Nanobody mutations against a Brevundimonas GIY-YIG nuclease

The nanobody covers a patch of loops, helices and strand on a GIY-YIG nuclease family protein from an unclassified Brevundimonas. The patch offers several hydrophobic side chains, along with charged lysine and glutamate. Every structure and effect described here is computed, and none is measured.

Target: MKTNEMRLHGDKALTEWEPLWVRVPDGLKEYQPDLRYKVGLYRVLLNGIVMAIGTGTDKGGGMAKRLSDFIRASWSGRNHYVGRQIYENRDRLVVEVLIVGSDSDARKVARGLKRPMVHHHRPEWTVPSLRPQKAKARQKRPARPYDGVFPTIAHAPVHTAA

Starting nanobody: QVQLVESGGGLVQAGGSLRLSCAASERTLSTSVMGWFRQAPGKEREFVAAIRGSGGSTDYADSVKGRFTISRDNNKNTISLQMNSLKPEDTAVYYCAAGGILAVFSDEREYKHWGQGTQVTVSS

In silico complex, binder last:
């Protein structure tokens, strides 16, 4: 019996959330208006391997803003490890989202889902101990704008969600 | 314009089975989320089940899990709802609906196209 995997997040266990990931066609190539106001988790895959998981819970633009941040030329979050990896690999990544809803309750559920999903998938870019040693040494933290789940620190900051 | 036409409703005794079908007028819906909602008299319309065109993932309301099965036939541009072990509380008008490929399954605001509904009545 897997008691932690049977814990509910909103109305579903983790095993019930997992099959609900959906691919976002051209997700890092253009703005995704159908994702405005939607909140949940995103993940990026390289060659079928989940490389990063984060939340898209921004009150102003939700998941659409989160994904567009990764591809905007002026977004300072690419100075963080995860943001930089997503930007540098954007032409090779598949983006999937797990949409929880569009309100404050959905936002709460999405935030609670991130840690179990990171534990389940162990994505190399999101889990600091799994990063290549060179990448760990380059993390620096300039001043940042707040934008939700990722640390928003320019010029080589720490990339962990905490 | 997209048209959704439900069929297969009717009267059935408790414990019985019924199969609903919904035909869509446009093939572009084959990649969309399609689903079923129901509304009993005096109650708000509620989510029943949905299926994603690509990948075939499904979700169900808790009240119907294990009893209802949604399926999709992209060749015929239809979805179906197999309803087993029917109960009087399943009595409602059942609506077929279609939304975009990224629609949240259980959120009726995500569905832009709706059928006229088909009555299902479960007698005790």
């Amino acid at each position: 019996m897997k008691t932690n995997e049977m814990r509910l997040h909103g109305d579903k266990a983790l095993t019930e959330w997992e099959p609900l990931w959906v691919r976002v066609p051209d997700g890092l190539k253009e703005y995704q208006p159908d994702l405005r106001y939607k909140v949940g988790l995103y993940r990026v895959l390289l060659n079928g391997i989940v490389m990063a998981i984060g939340t898209g819970t921004d009150k102003g633009g939700g998941m659409a803003k989160r994904l567009s941040d990764f591809i905007r030329a002026s977004w300072s979050g690419r100075n963080h490890y995860v943001g930089r990896q997503i930007y540098e690999n954007r032409d090779r990544l598949v983006v999937e989202v797990l949409i929880v809803g569009s309100d404050s309750d959905a936002r709460k559920v999405a935030r609670g889902l991130k840690r179990p999903m990171v534990h389940h998938h162990r994505p190399e870019w999101t889990v600091p101990s799994l990063r290549p040693q060179k990448a760990k040494a380059r993390q620096k933290r300039p001043a940042r704008p707040y934008d939700g789940v990722f640390p928003t620190i320019a010029h080589a900051p720490v990339h962990t969600a905490a | 314009q997209v048209q959704l036409v439900e069929s297969g409703g009717g009267l059935v005794q408790a414990g019985g089975s019924l199969r609903l079908s919904c035909a869509a007028s446009e093939r572009t819906l084959s990649t969309s989320v399609m689903g079923w909602f129901r509304q009993a008299p005096g109650k708000e319309r509620e989510f029943v089940a949905a299926i994603r065109g690509s990948g075939g993932s499904t979700d169900y309301a808790d009240s119907v899990k294990g009893r209802f099965t949604i399926s999709r036939d992209n060749n015929k541009n239809t979805i179906s709802l197999q309803m087993n072990s029917l109960k009087p509380e399943d009595t409602a008008v059942y609506y077929c609906a279609a939304g975009g490929i990224l629609a949240v399954f259980s959120d009726e605001r995500e569905y832009k196209h709706w059928g006229q509904g088909t009555q299902v009545t479960v007698s005790s």

Numbering is sequential along each chain rather than by an antibody scheme, and all mutations are in the binder. At the start, its CDR3 sets I101 against target P25, L102 against V22 and L35, V104 against I99, and F105 against L20. In CDR2, R52 rests on target V22. Binder D59, K65 and E110 form salt bridges with target K12, E16 and K38, respectively. Each trial is built on the running best and compared with it.

1. Problem: What does I101W+V104Y do to the starting design? Solution: Predicted binding is weaker. The old CDR3 residues lie against target P25 and I99, whereas the variant cannot be placed reliably. Two large rings may crowd the interface, but neither is tested alone. The starting design remains the running best.

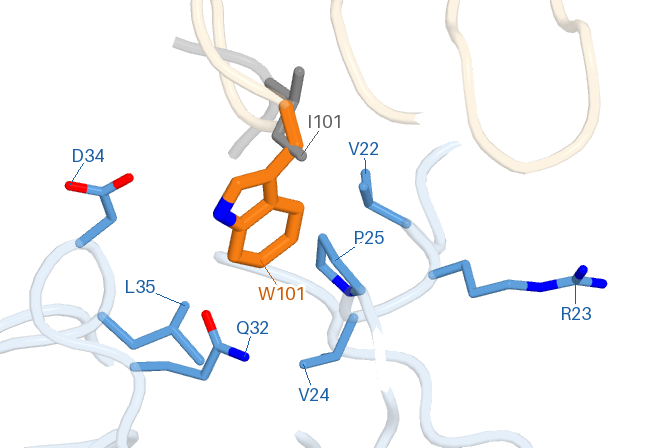
Binder I101W near target V22, P25 and L35, with the old side chain gray, the new one orange and target residues blue. These views use one predicted model apiece and draw its polar contacts as dashes; the discussion ignores those that don't recur across predictions.

2. Problem: How does L102Y fare in the same loop? Solution: Computed binding goes up sharply. Tyrosine keeps leucine's contacts with target V22 and L35 and adds D34 and V97. Its backbone hydrogen bond to target K38 disappears, as does the packing of binder V104 on target I99. The broader ring probably fills this largely hydrophobic site well enough to outweigh both losses. L102Y is carried forward.

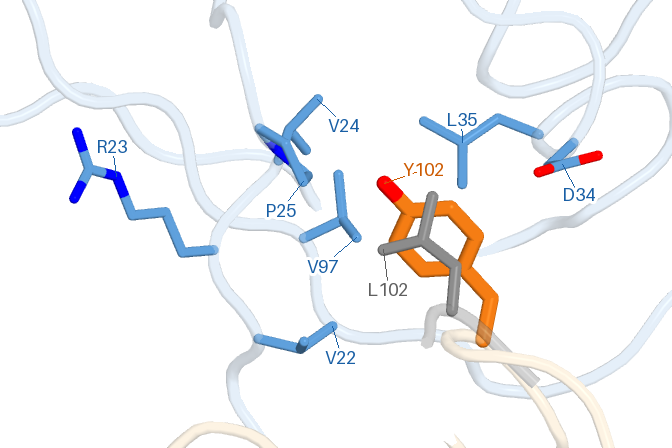
Binder L102Y with target V22, D34, L35 and V97.

3. Problem: What follows from D59F in CDR2? Solution: The mutation is computed to be unfavorable. Aspartate pairs with target K12, while phenylalanine lies against K12 and E16 without a salt bridge. A nonpolar ring seems a poor partner for these charged residues, and D59 stays.

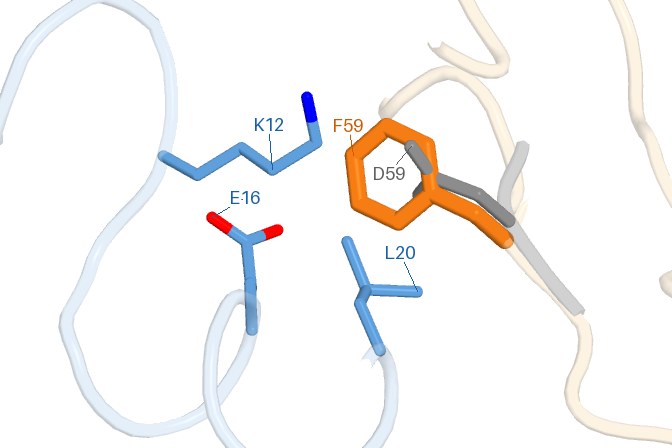
Binder D59F with target K12, E16 and L20.

4. Problem: What is the effect of S57G+V104I? Solution: The pair is predicted to boost binding. In CDR2, serine grazes target P19, and glycine grazes P19 and L20. In CDR3, valine only brushes target I99, V100 and G101, while isoleucine settles against K38 and G101. Its extra carbon plausibly closes a gap, although the two mutations are not separated here. Both join the running best.

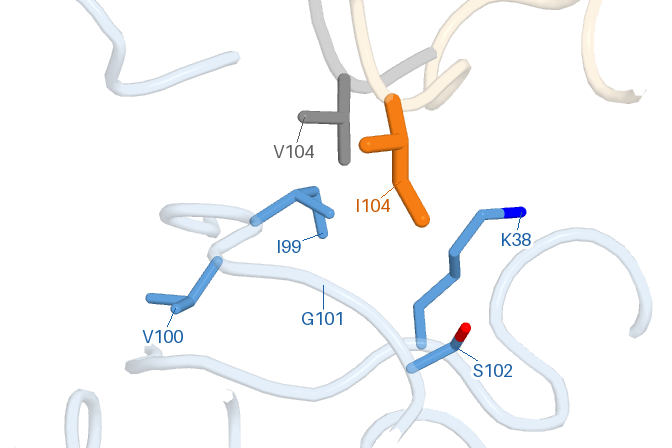
Binder V104I with target K38, I99, V100 and G101.

5. Problem: How does CDR2 respond to G57D+T58L? Solution: Computed binding goes down. Aspartate presses on target L20, which glycine only skims, and position 58 stays in marginal contact with L20. Meanwhile, binder F105 loses its packing on that leucine. Trading a nonpolar partner for a charged one may be the cost, and the pair is dropped.

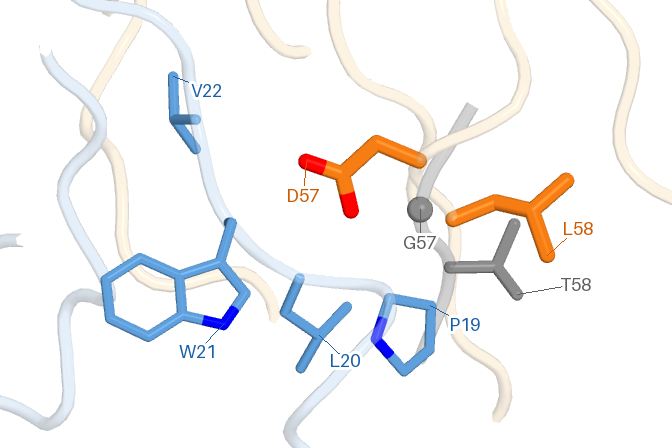
Binder G57D+T58L with target P19, L20, W21 and V22.

6. Problem: What happens with R52M+S54F+G57A+I104F? Solution: The set is predicted to be strongly deleterious. M52 adds target L20 to arginine's V22 contact, but F54 and A57, like their predecessors, hardly reach the target. F104 exchanges target K38 for V100 while keeping G101, and binder I101 comes off target P25. The added bulk may shift CDR3, though no single mutation can be blamed. None is kept.

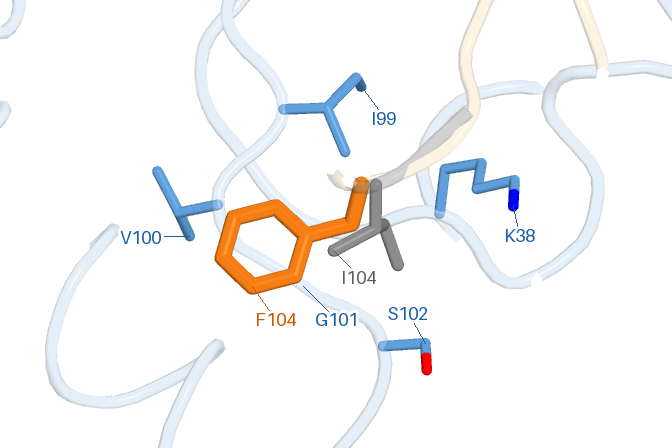
Binder I104F with target K38, V100 and G101.

7. Problem: What does I104P do by itself? Solution: Predicted binding is much weaker. Proline sits against target I99, V100 and G101 but gives up K38, and binder I101 again leaves target P25. Binder R109 gains a salt bridge to target D103, and binder E110 a hydrogen bond to target S102, yet these do not compensate. Proline's constrained backbone may reshape the loop, so I104 stays.

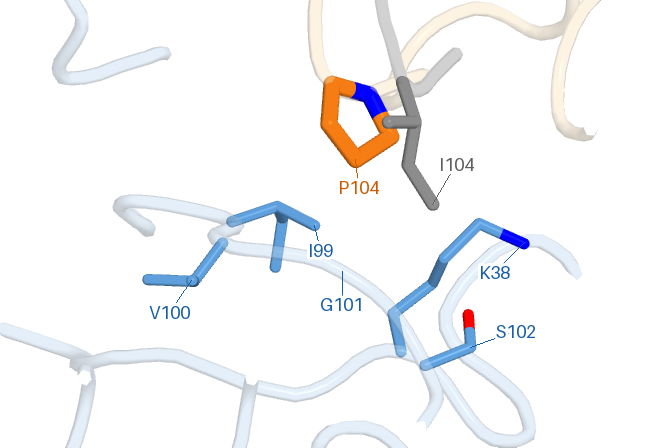
Binder I104P with target K38, I99, V100, G101 and S102.

8. Problem: Where does S30K+R52L+I101F+I104N lead? Solution: It is predicted to diminish binding greatly. S30 in CDR1 has no lasting contact to lose, but R52 and I101 both rest on target V22, I101 also on P25, and I104 on K38 and G101. The variant has no dependable bound arrangement, so contacts cannot identify the cause. The running best stands.

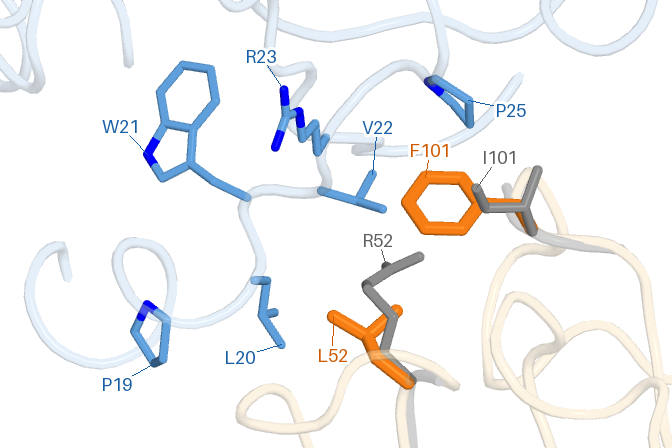
Binder I101F+R52L laid onto the earlier design's pose, with target L20, V22 and P25.

9. Problem: What comes of D59T+I101P? Solution: The pair is predicted to be neutral. Threonine gives up the salt bridge to target K12, but also removes a negative charge close to target D11. Proline merely brushes target V22, where isoleucine packs against V22 and P25. These contacts appear dispensable, and the pair is not adopted.

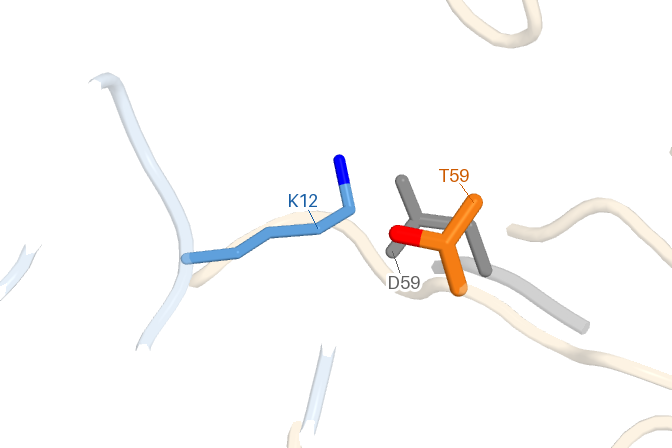
Binder D59T with target K12.

10. Problem: And I101P alone? Solution: Computed binding hardly moves. The contacts with target V22 and P25 give way to a glancing one with D34. This suggests that isoleucine's packing contributes little, and that its lost P25 contact in trials 6 and 7 is more symptom than cause. I101 stays for now.

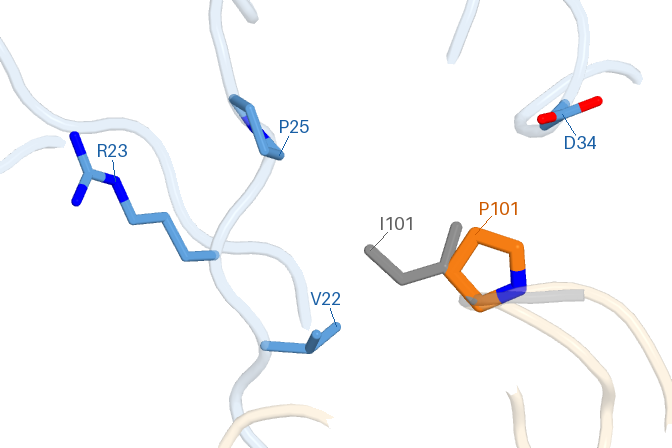
Binder I101P with target V22, P25 and D34.

11. Problem: And D59T alone? Solution: Predicted binding is essentially unchanged. Threonine still lies against target K12, without the salt bridge. Lost attraction to K12 may be balanced by relief from repulsion with target D11. The penalty for D59F therefore more likely comes from its ring than from the missing charge. The running best is unchanged.

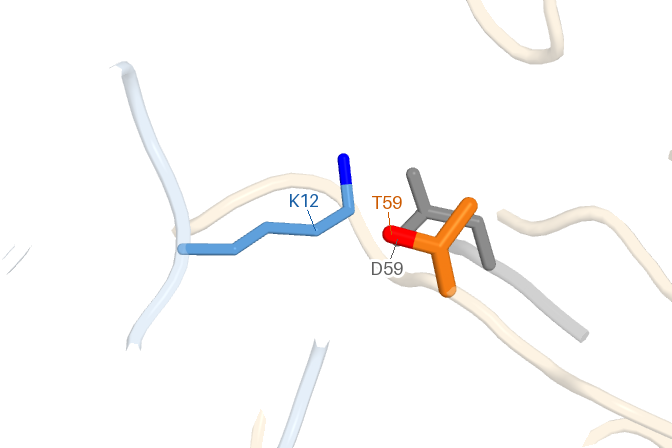
Binder D59T beside target K12.

12. Problem: What does V33T+G57S bring? Solution: The computed effect is neutral. Position 33 in CDR1 makes no steady contact in either form. Serine, unlike glycine, hydrogen-bonds to the backbone of target P19 and packs on L20, while binder R52 slips off target V22. Restoring serine at no apparent cost hints that V104I drives trial 4, although V33T clouds the comparison. Neither mutation is retained.

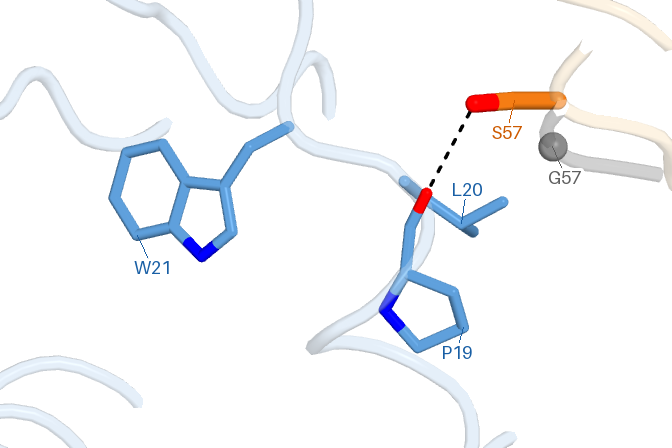
Binder G57S with target P19, L20 and W21.

13. Problem: How does R52M+T58Y+Y102M+E110D fare? Solution: Computed binding goes down steeply. No trustworthy placement emerges to compare with the old contacts of R52 on target V22, T58 near L20, Y102 in its hydrophobic site and E110 with K38. Losing the ring and shortening the acidic side chain are both plausible causes, but neither is isolated. The set is discarded.

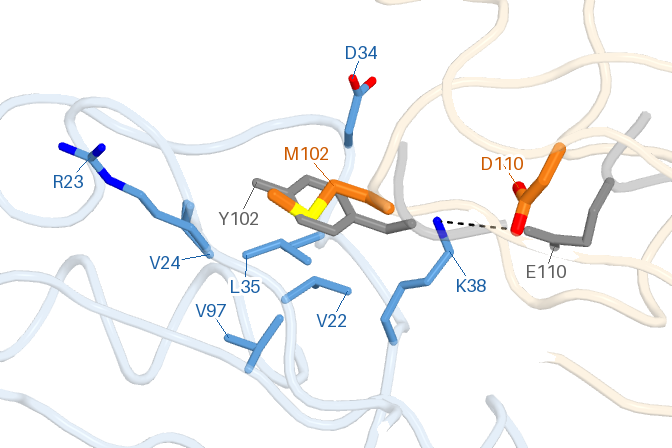
Binder Y102M+E110D with target V22, L35, K38 and V97.

14. Problem: What happens when R52G removes a side chain? Solution: The mutation is predicted to be neutral. The contact with target V22 vanishes, while backbone hydrogen bonds appear from binder G57 to target P19 and from binder Y102 to target K38. These may offset the loss, and arginine seems inessential. The running best keeps R52.

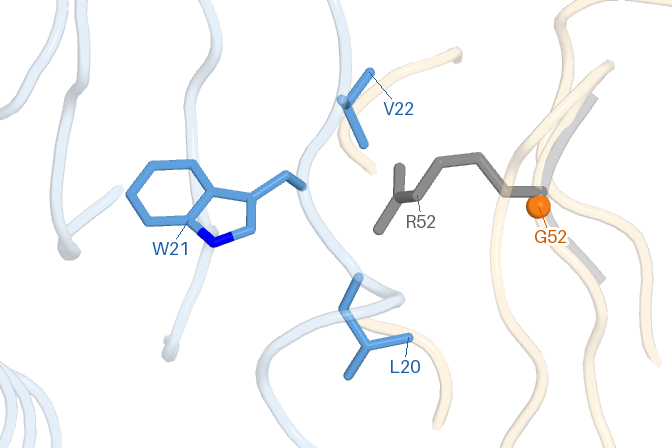
Binder R52G with target L20, W21 and V22.

15. Problem: What is the result of R52Q+D59T+I101P+F105M? Solution: The combination is computed to be favorable. Q52 moves from arginine's partner, target V22, to L20, both packing on it and hydrogen-bonding to its backbone. M105 covers L20 as phenylalanine does. T59 only skims target K12, and P101 skims V22 and D34. Since D59T and I101P are predicted to be neutral alone and together, the gain probably involves Q52, M105 or both. All four are carried forward.

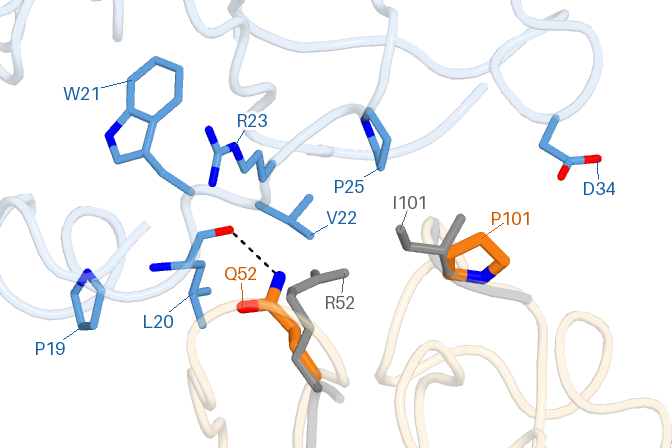
Binder R52Q+I101P with target L20, V22, P25 and D34.

16. Problem: What does S54T+G57L+T59N+Y102P do? Solution: Predicted binding is far weaker. The three old CDR2 residues make only light contacts, whereas Y102 lies against target V22, V24, D34, L35 and V97. The variant cannot be positioned with confidence. Replacing the ring with proline is the likeliest cause, though the other mutations may contribute. The set is not kept.

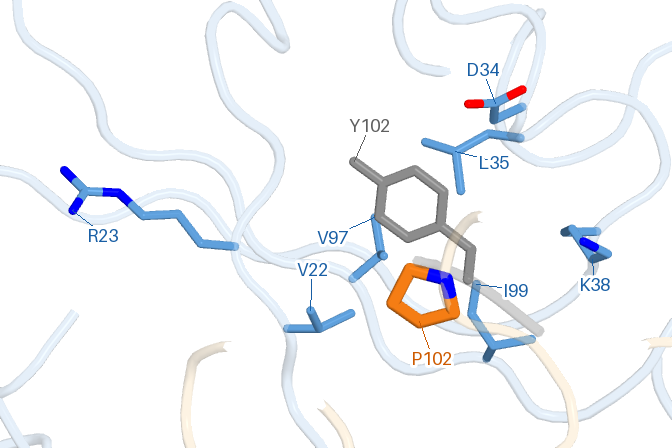
Binder Y102P laid onto the earlier design's pose, with target V22, D34, L35 and V97.

The overall best is the design from trial 15, carrying R52Q+S57G+D59T+I101P+L102Y+V104I+F105M. Its interface is modelled with confidence, and its predicted binding is much stronger than that of the start.

Final nanobody: QVQLVESGGGLVQAGGSLRLSCAASERTLSTSVMGWFRQAPGKEREFVAAIQGSGGGTTYADSVKGRFTISRDNNKNTISLQMNSLKPEDTAVYYCAAGGPYAIMSDEREYKHWGQGTQVTVSS

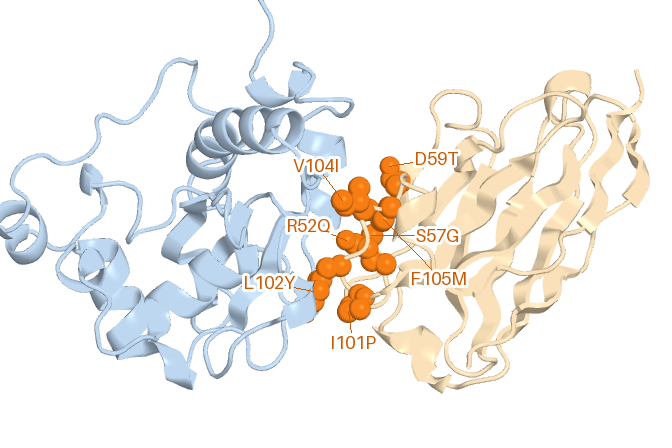
The whole final complex, with the target pale blue, the binder pale orange and side chains that differ from the start as orange spheres.

The predictions most clearly favor tyrosine at binder position 102, spread across target V22, V24, D34, L35 and V97. At 104 they favor isoleucine, a medium-sized hydrophobic side chain against target K38 and G101. Target L20 is well served by nonpolar methionine at binder 105 together with glutamine at 52, whose amide reaches its backbone. Binder K65 and E110 retain salt bridges to target E16 and K38, though neither is tested alone. Binder 57 accepts glycine or serine, 59 aspartate or threonine, and 101 isoleucine or proline.

The predictions argue against proline at binder 104 and phenylalanine at 59. With less certainty, because the mutations come in groups, they also discourage replacing Y102, placing large rings at 101 or 104, and setting a negative charge at 57 against target L20.